The target was the antitoxin Xre/MbcA/ParS-like toxin-binding domain-containing protein from Bosea sp. ANAM02.

Target sequence: MTFSEAEIIAAAGLNPDADPHIDPMRSETAQRRLRNLVEILNKVKARFGSATLAFAWYRSEAMLGLSGKTAMKLVREGRAGEAIASVDAVDAGFHN

Starting nanobody, numbered sequentially along the chain: EVQLVESGGGLVQAGGSLRLSCVASGITLSDRFMAWYRQPPGNERDWVATIGRDLKEYADSVKGRFTVSRDNAKNTLYLQMNSLEPEDTATYYCWDSRGNIWGQGTLVTVSS

This is the structural model for those sequences.
């Protein structure tokens, strides 16, 4: 998966200028959001055929039953578990 | 009630072309992440192409030969298939990722 640091920072909802003495990629919030992002993308990339399209989906596609929120918004709100549960529910029906 | 209905399949000689259509009712297709899959006889469904907003991706086996597109005015997703080969023989399905909705499929048979 080949994403720039800027794309990852934006997708995780991190503020690169919030504290110039802290690398935004190394904070506890950043690490949690990166783990959630990677988990979600790994679950969905096969559906779309590429990591590039999976990431575009993550940023822009509203999730059914979650008030029109994208997976990225849910992760930023600390609600990654809801996004993952939604992805898992679709996977359970995908090949049945 | 949401439905996807594929059409445009048929028998075609190798080297030929077909255009598949997937007409949606109950949802608006614009900007949705949607995909074409195919199921060769006796095999599992294989990913073919995805369209998401303006981005498109294709399986390596179909790149340069297939083009996915949509017409928002007709609420229709298309798959243009050129330079068809016998290994393209399959039932083709469209899929809506948001609602996890599949069409019923349209059969494409490519003879040598």
């Amino acid at each position: 998966m080949t994403f720039s640091e800027a794309e990852i920072i934006a997708a995780a909802g991190l503020n690169p200028d919030a504290d110039p003495h802290i690398d935004p990629m190394r904070s506890e919030t950043a690490q949690r959001r990166l783990r959630n992002l990677v988990e979600i993308l790994n679950k969905v990339k096969a559906r779309f055929g590429s990591a590039t399209l999976a990431f575009a989906w993550y940023r822009s596609e509203a999730m059914l039953g979650l008030s029109g929120k994208t997976a990225m918004k849910l992760v930023r709100e600390g609600r990654a578990g809801e996004a993952i549960a939604s992805v898992d529910a679709v996977d359970a029906g995908f090949h049945n | 009630e949401v439905q996807l209905v594929e059409s445009g399949g048929g028998l075609v000689q190798a080297g030929g072309s077909l255009r598949l259509s997937c007409v949606a009712s109950g949802i608006t297709l614009s900007d949705r992440f949607m995909a074409w899959y195919r199921q060769p006889p006796g095999n599992e469904r294989d990913w073919v192409a995805t369209i998401g907003r303006d981005l498109k991706e294709y399986a390596d086996s179909v790149k340069g030969r297939f083009t996915v597109s949509r017409d928002n005015a007709k609420n229709t997703l298309y798959l243009q298939m050129n330079s068809l080969e016998p290994e393209d023989t399959a039932t083709y399905y469209c899929w809506d990722s948001r609602g996890n909705i599949w069409g019923q499929g349209t059969l494409v048979t490519v003879s040598s």

All structures and binding outcomes here were computed, and none was checked by experiment.

## Variant 1: G52Y

The swap G52Y in the binder's CDR2 was predicted to strengthen binding. Gly52 had only grazed the target's Leu53, whereas the tyrosine rested against target Ala56, probably covering helix surface that glycine left bare. The hydrogen bonds shifted too: binder Ser97 gained one to target Trp57, the backbone bond to target Glu61 passed from binder Phe33 to Arg98, and binder Arg53 lost its bond to target Ser60. This variant became the running best.

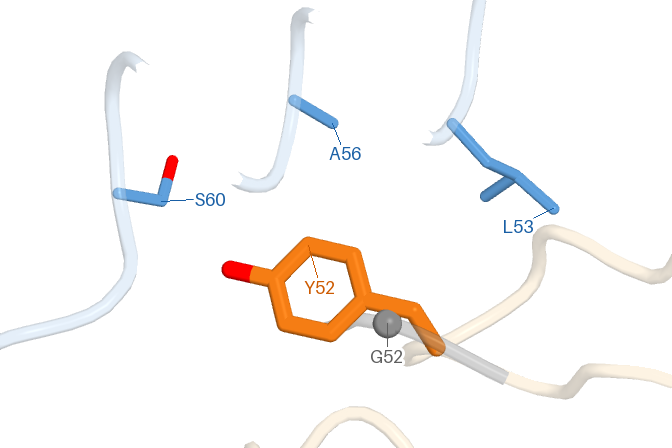
G52Y beside target Leu53, Ala56 and Ser60, with the old residue in gray, the new one in orange and the target's residues in blue. In every panel, a dashed line is a polar contact in that particular model; the description keeps to bonds found in a majority of the models.

## Variant 2: F33D

Predicted binding weakened sharply with F33D in CDR1. The binder's Phe33 had nestled among target Phe48, Ala56, Trp57 and Glu61, and with aspartate there the nanobody could not be placed reliably. A short, negatively charged side chain would be a poor match for this mostly nonpolar patch and might repel Glu61. The swap was dropped.

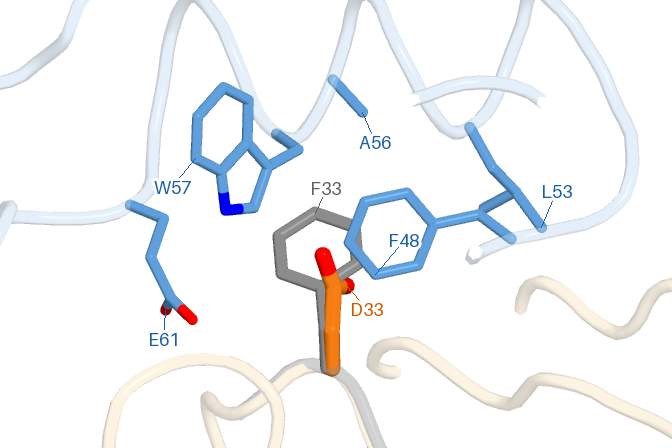
F33D, laid onto the earlier design's pose, with target Phe48, Ala56, Trp57 and Glu61.

## Variant 3: F33L, Y52I, L55H

Together, F33L in CDR1 and Y52I and L55H in CDR2 were predicted to weaken binding greatly. No trustworthy binding arrangement emerged. The swaps removed the binder's aromatic rings at 33 and 52, both of which had touched target Ala56, and put a more polar residue where Leu55 had met target Leu53. Any of these could have contributed, and none was kept.

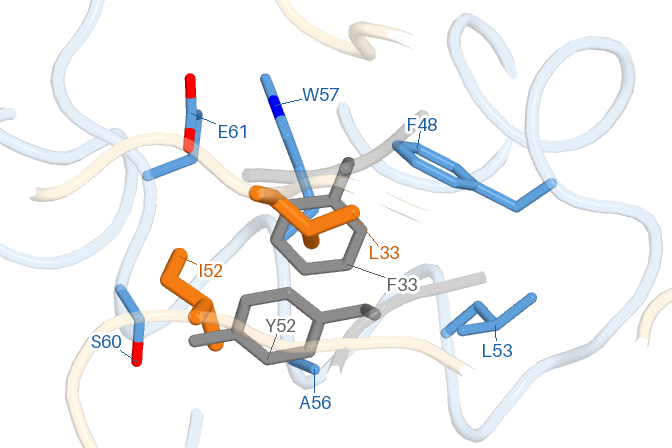
F33L and Y52I near target Phe48, Leu53, Ala56 and Trp57.

## Variant 4: Y52L

On its own, Y52L was predicted to make binding much weaker. Where the binder's tyrosine had sat firmly on target Ala56, leucine only brushed Ala56 and Leu53. Binder Thr50 also lost its hydrogen bond to the backbone of target Phe48. Being hydrophobic was apparently not enough here, and tyrosine's reach or flat shape may have mattered. Tyr52 stayed.

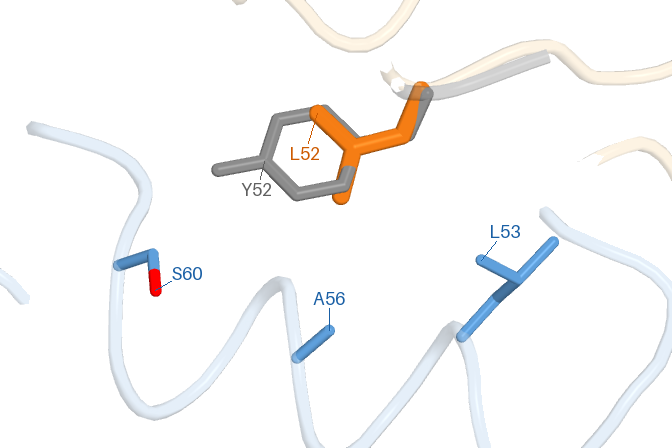
Y52L next to target Leu53, Ala56 and Ser60.

## Variant 5: L55R, R98N

A large drop in binding was predicted for L55R in CDR2 paired with R98N in CDR3. The binder's Leu55 had lain against target Leu53, and its Arg98 against target Glu61, but the new complex was too uncertain to read. A charge beside Leu53 may have been unwelcome, or asparagine too short to lie along Glu61. The two effects could not be separated, and both swaps were discarded.

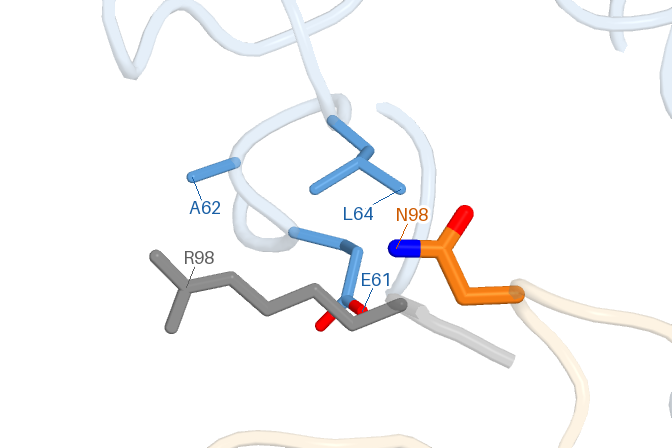
R98N with target Glu61, Ala62 and Leu64.

## Variant 6: D31N, R98Q

Combining D31N in CDR1 with R98Q in CDR3 was predicted to strengthen binding. The binder's Asp31 had been at the fringe of target Glu61, while Asn31 made no lasting contact. Gln98 kept both the packing and the backbone hydrogen bond that arginine had made with Glu61, and binder Ser97 lost its bond to target Trp57.

These contacts did not explain the gain. Removing a negative charge near Glu61 might have helped, but this variant could not assign credit. Both swaps entered the running best.

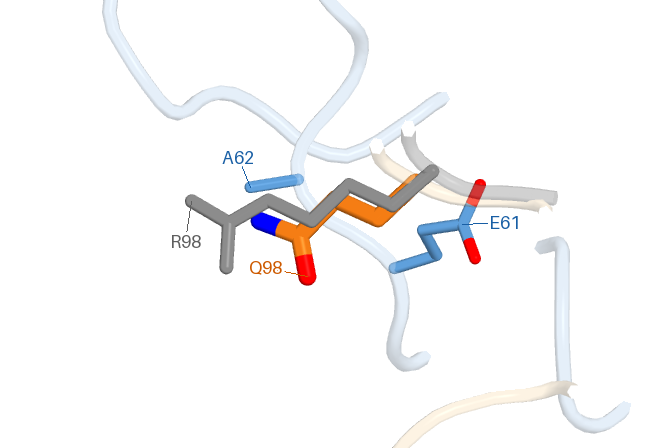
R98Q beside target Glu61 and Ala62.

## Variant 7: F33L

Made alone, F33L was predicted to weaken binding severely. The binder's Phe33 had been in contact with target Phe48, Ala56, Trp57 and Glu61, and leucine left the model without a dependable placement. Since leucine is also nonpolar, the loss suggested that the patch needed the size and flat face of the ring, which can pack against aromatic neighbors. Phe33 was retained.

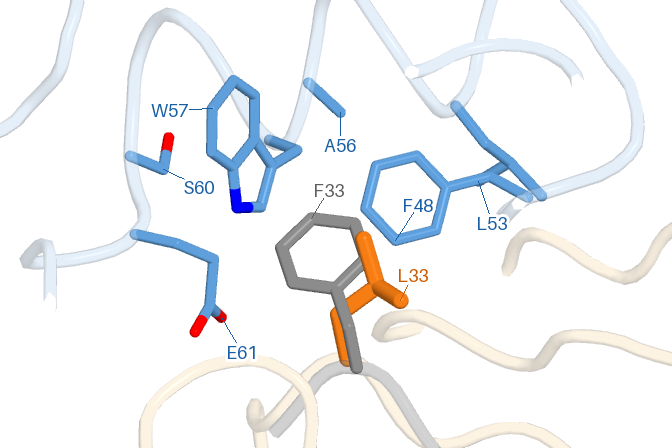
F33L among target Phe48, Ala56, Trp57 and Glu61.

## Variant 8: F33L, L55T, W95Y

With F33L, L55T and the CDR3 swap W95Y, predicted binding fell steeply and the docking became unreliable. Tyrosine offered a smaller ring than the binder's Trp95, which had spanned target Arg47, Phe48 and Phe94, and threonine offered less nonpolar surface to target Leu53. F33L had already caused such a loss by itself, so little could be learned about its companions. The running best was unchanged.

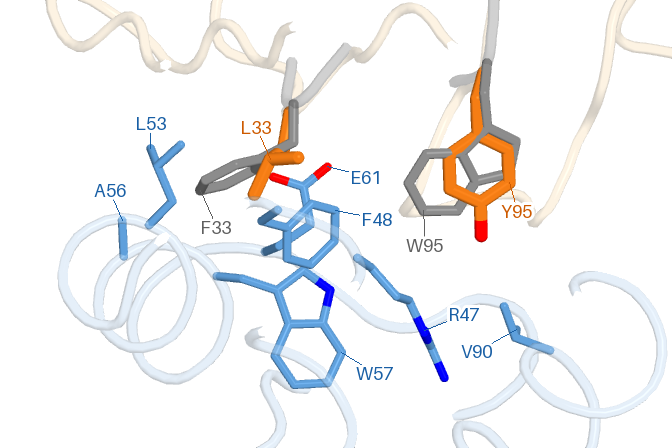
F33L and W95Y with target Arg47, Phe48, Trp57 and Val90.

## Variant 9: Q98R

Restoring arginine through Q98R was predicted to weaken binding. Either binder residue lay against target Glu61 and hydrogen-bonded to it through the backbone, and arginine even brought back the bond from binder Ser97 to target Trp57. The contacts therefore gave no reason for the decline. Because Asn31 stayed in place, the comparison did isolate a preference for glutamine at 98, despite the neighboring negative charge. Gln98 was kept.

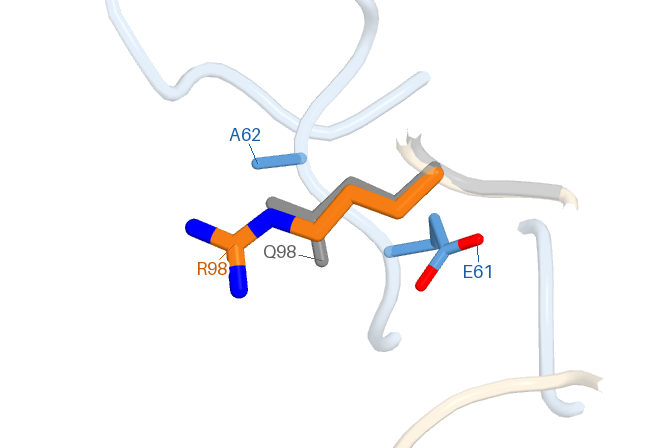
Q98R next to target Glu61 and Ala62.

## Variant 10: F33L, L55V, G99D

The combination of F33L, L55V and the CDR3 swap G99D was predicted to bind far more weakly. Its position on the target could not be resolved. Valine shortened the binder side chain facing target Leu53, and aspartate put a charge where Gly99 had skimmed target Leu64. Again the loss of Phe33 could have accounted for the whole result, and none of the swaps went forward.

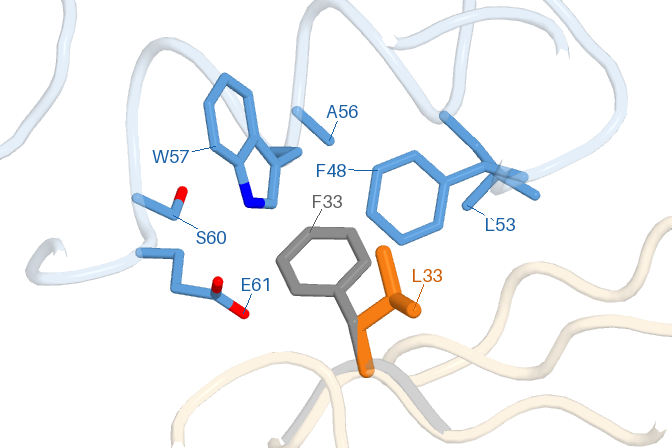
F33L, laid onto the earlier design's pose, with target Phe48, Ala56, Trp57 and Glu61.

## Variant 11: W95F, S97M

Two CDR3 swaps, W95F and S97M, were predicted to weaken binding markedly. The binder's Trp95 had covered target Arg47, Phe48 and Phe94, while Ser97 had touched Phe48 and hydrogen-bonded to target Glu61. No credible complex was found for the pair. Phenylalanine may have covered too little, or methionine may have crowded the site while giving up serine's hydroxyl. Both were set aside.

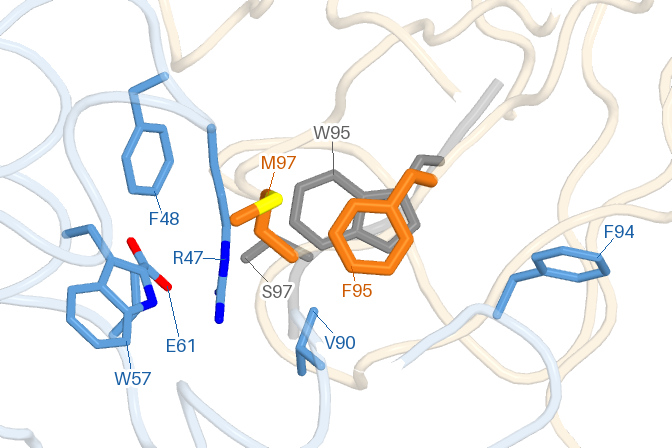
W95F and S97M near target Arg47, Phe48, Glu61 and Phe94.

## Variant 12: L55M, K56T, G99R

Stronger binding was predicted for L55M and K56T in CDR2 together with G99R in CDR3. The binder's Leu55 had reached only target Leu53, but the longer, flexible methionine also lay across Thr52 and Ala56. Binder Thr56 lightly touched Leu53, where lysine had made no stable contact. Arg99 leaned on target Leu64, presumably through the nonpolar stretch of its side chain.

Elsewhere, binder Glu57 picked up target Gly49, Ser97 regained its hydrogen bond to target Trp57, and Gln98 formed one to the backbone of target Ala62. Broader coverage of the helix and loop plausibly explained the gain, though no swap was isolated. All three joined the running best.

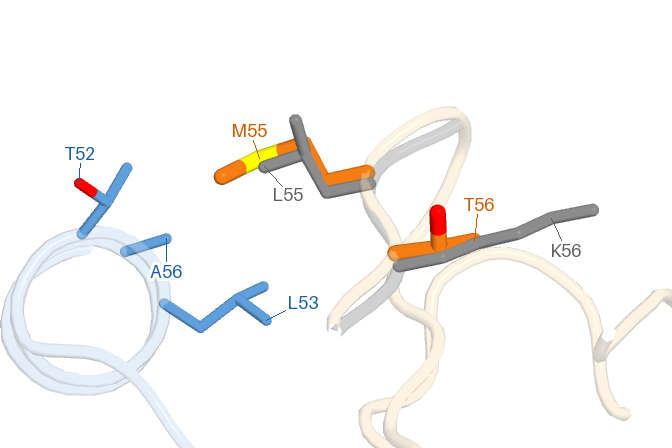
L55M and K56T along target Thr52, Leu53 and Ala56.

## Variant 13: R99M, N100T

The neighboring CDR3 swaps R99M and N100T were predicted to weaken binding substantially. Binder Met99 did not hold arginine's contact with target Leu64, although Thr100 still met target Val90 as asparagine had. Binder Met55 also slipped off target Thr52 and Ala56, and Ser97 lost its bond to target Trp57. Such distant losses suggested a shift in how the nanobody sat. Neither swap was adopted.

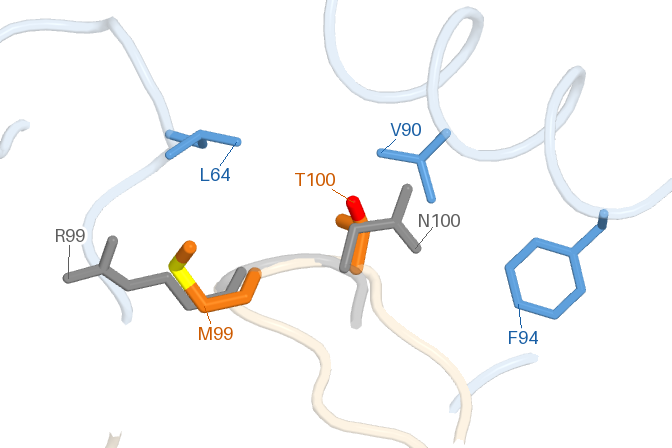
R99M and N100T with target Leu64, Val90 and Phe94.

## Variant 14: F33N, E57Q

When F33N was paired with the CDR2 swap E57Q, predicted binding became much weaker and no convincing complex formed in the model. Asparagine put a small polar group in place of the binder's ring beside target Phe48 and Trp57. Glutamine removed the charge of binder Glu57, which had rested on target Gly49 and Ser50. The earlier results at 33 made F33N the likelier cause. The running best stood.

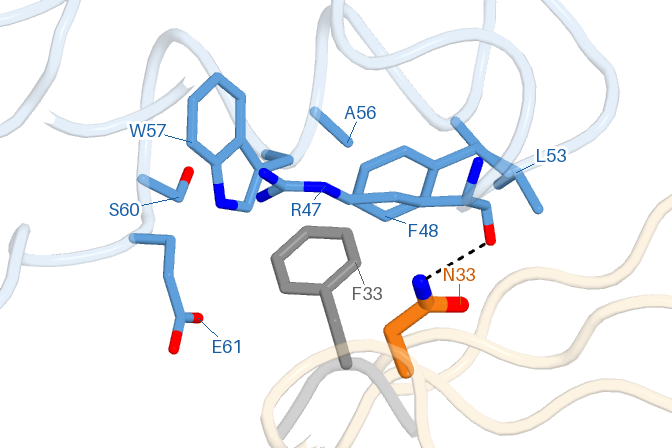
F33N among target Phe48, Ala56, Trp57 and Glu61.

## Variant 15: Y52F, M55L, S97N

Y52F, M55L and S97N were jointly predicted to weaken binding by a wide margin. Binder Phe52 still sat on target Ala56, but Leu55 held only target Leu53, giving up Thr52 and Ala56. Binder Asn97 kept its contacts with target Phe48 and Glu61, while trading the hydrogen bond to Trp57 for one to Arg47. The reduced helix coverage, the missing tyrosine hydroxyl or the bulkier residue at 97 could each have been costly. The swaps were not retained.

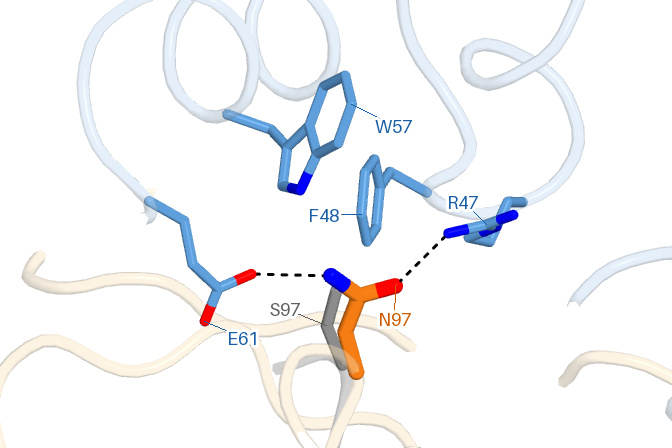
S97N beside target Arg47, Phe48, Trp57 and Glu61.

## Variant 16: F33Y

The conservative swap F33Y was predicted to weaken binding drastically. Although the binder kept an aromatic ring, its placement on the target became uncertain. The space bounded by target Phe48, Ala56, Trp57 and Glu61 may have had no room for the added hydroxyl, or no suitable partner for it once buried. Phe33 remained.

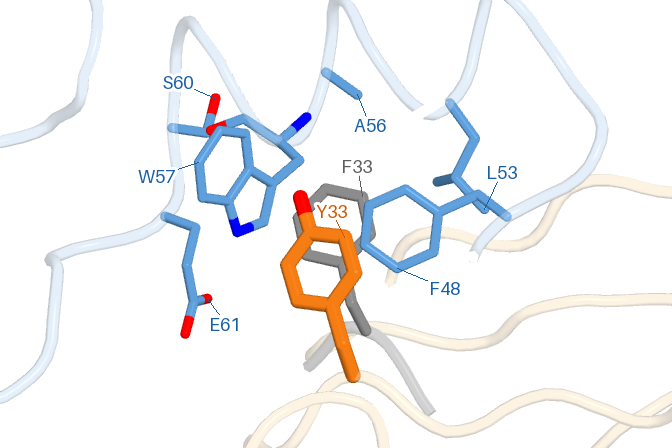
F33Y with target Phe48, Ala56, Trp57 and Glu61.

## Variant 17: F33N, E57V

For F33N with E57V, the prediction was far weaker binding. The model could not settle on a complex. Valine put a branched nonpolar group where binder Glu57 had met the target's Gly49 and Ser50 loop, but the loss of the Phe33 ring probably masked its effect. Both swaps were dropped.

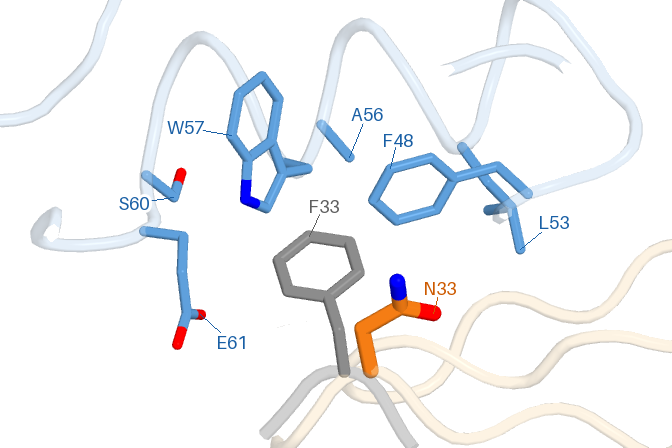
F33N near target Phe48, Leu53, Trp57 and Glu61.

## The overall best and what the predictions favored

Variant 12 was the overall best, carrying D31N, G52Y, L55M, K56T, R98Q and G99R. It had a confidently modelled interface and was predicted to bind far more strongly than the starting nanobody.

Final sequence: EVQLVESGGGLVQAGGSLRLSCVASGITLSNRFMAWYRQPPGNERDWVATIYRDMTEYADSVKGRFTVSRDNAKNTLYLQMNSLEPEDTATYYCWDSQRNIWGQGTLVTVSS

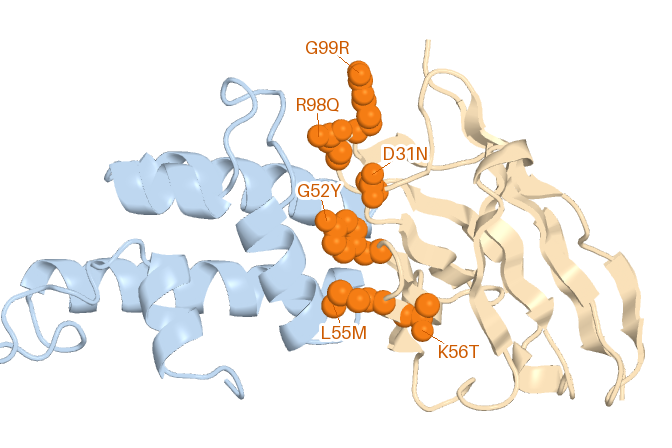
The whole final complex, with the target in pale blue, the binder in pale orange and the side chains that differ from the start as orange spheres.

The predictions favored a close-fitting aromatic center around target Phe48 and Trp57. Binder position 33 needed phenylalanine, with aspartate, leucine and tyrosine each causing a large loss alone. Trp95 over target Arg47, Phe48 and Phe94, and the small Ser97 bonding to Trp57 and Glu61, also appeared worth keeping, though they were changed only in combinations.

Along the target helix bearing Thr52, Leu53 and Ala56, the models preferred tyrosine at binder 52 to glycine or leucine, and supported methionine at 55 as part of a group. At the target loop from Glu61 to Leu64, they preferred neutral glutamine to arginine at binder 98, with Arg99 reaching Leu64 in the best design.

The remaining binder contacts were never varied alone. Tyr37 and Thr50 hydrogen-bonded to the target backbone at Arg47 and Phe48, Trp47 and Glu57 lay around target Gly49, Asn100 met target Val90, and Tyr37 and Trp102 rested on target Phe94. Overall, the predictions favored extending coverage at the rim while avoiding any replacement of Phe33, an aliphatic residue at 52, or a positive charge at 98 chosen merely to match Glu61.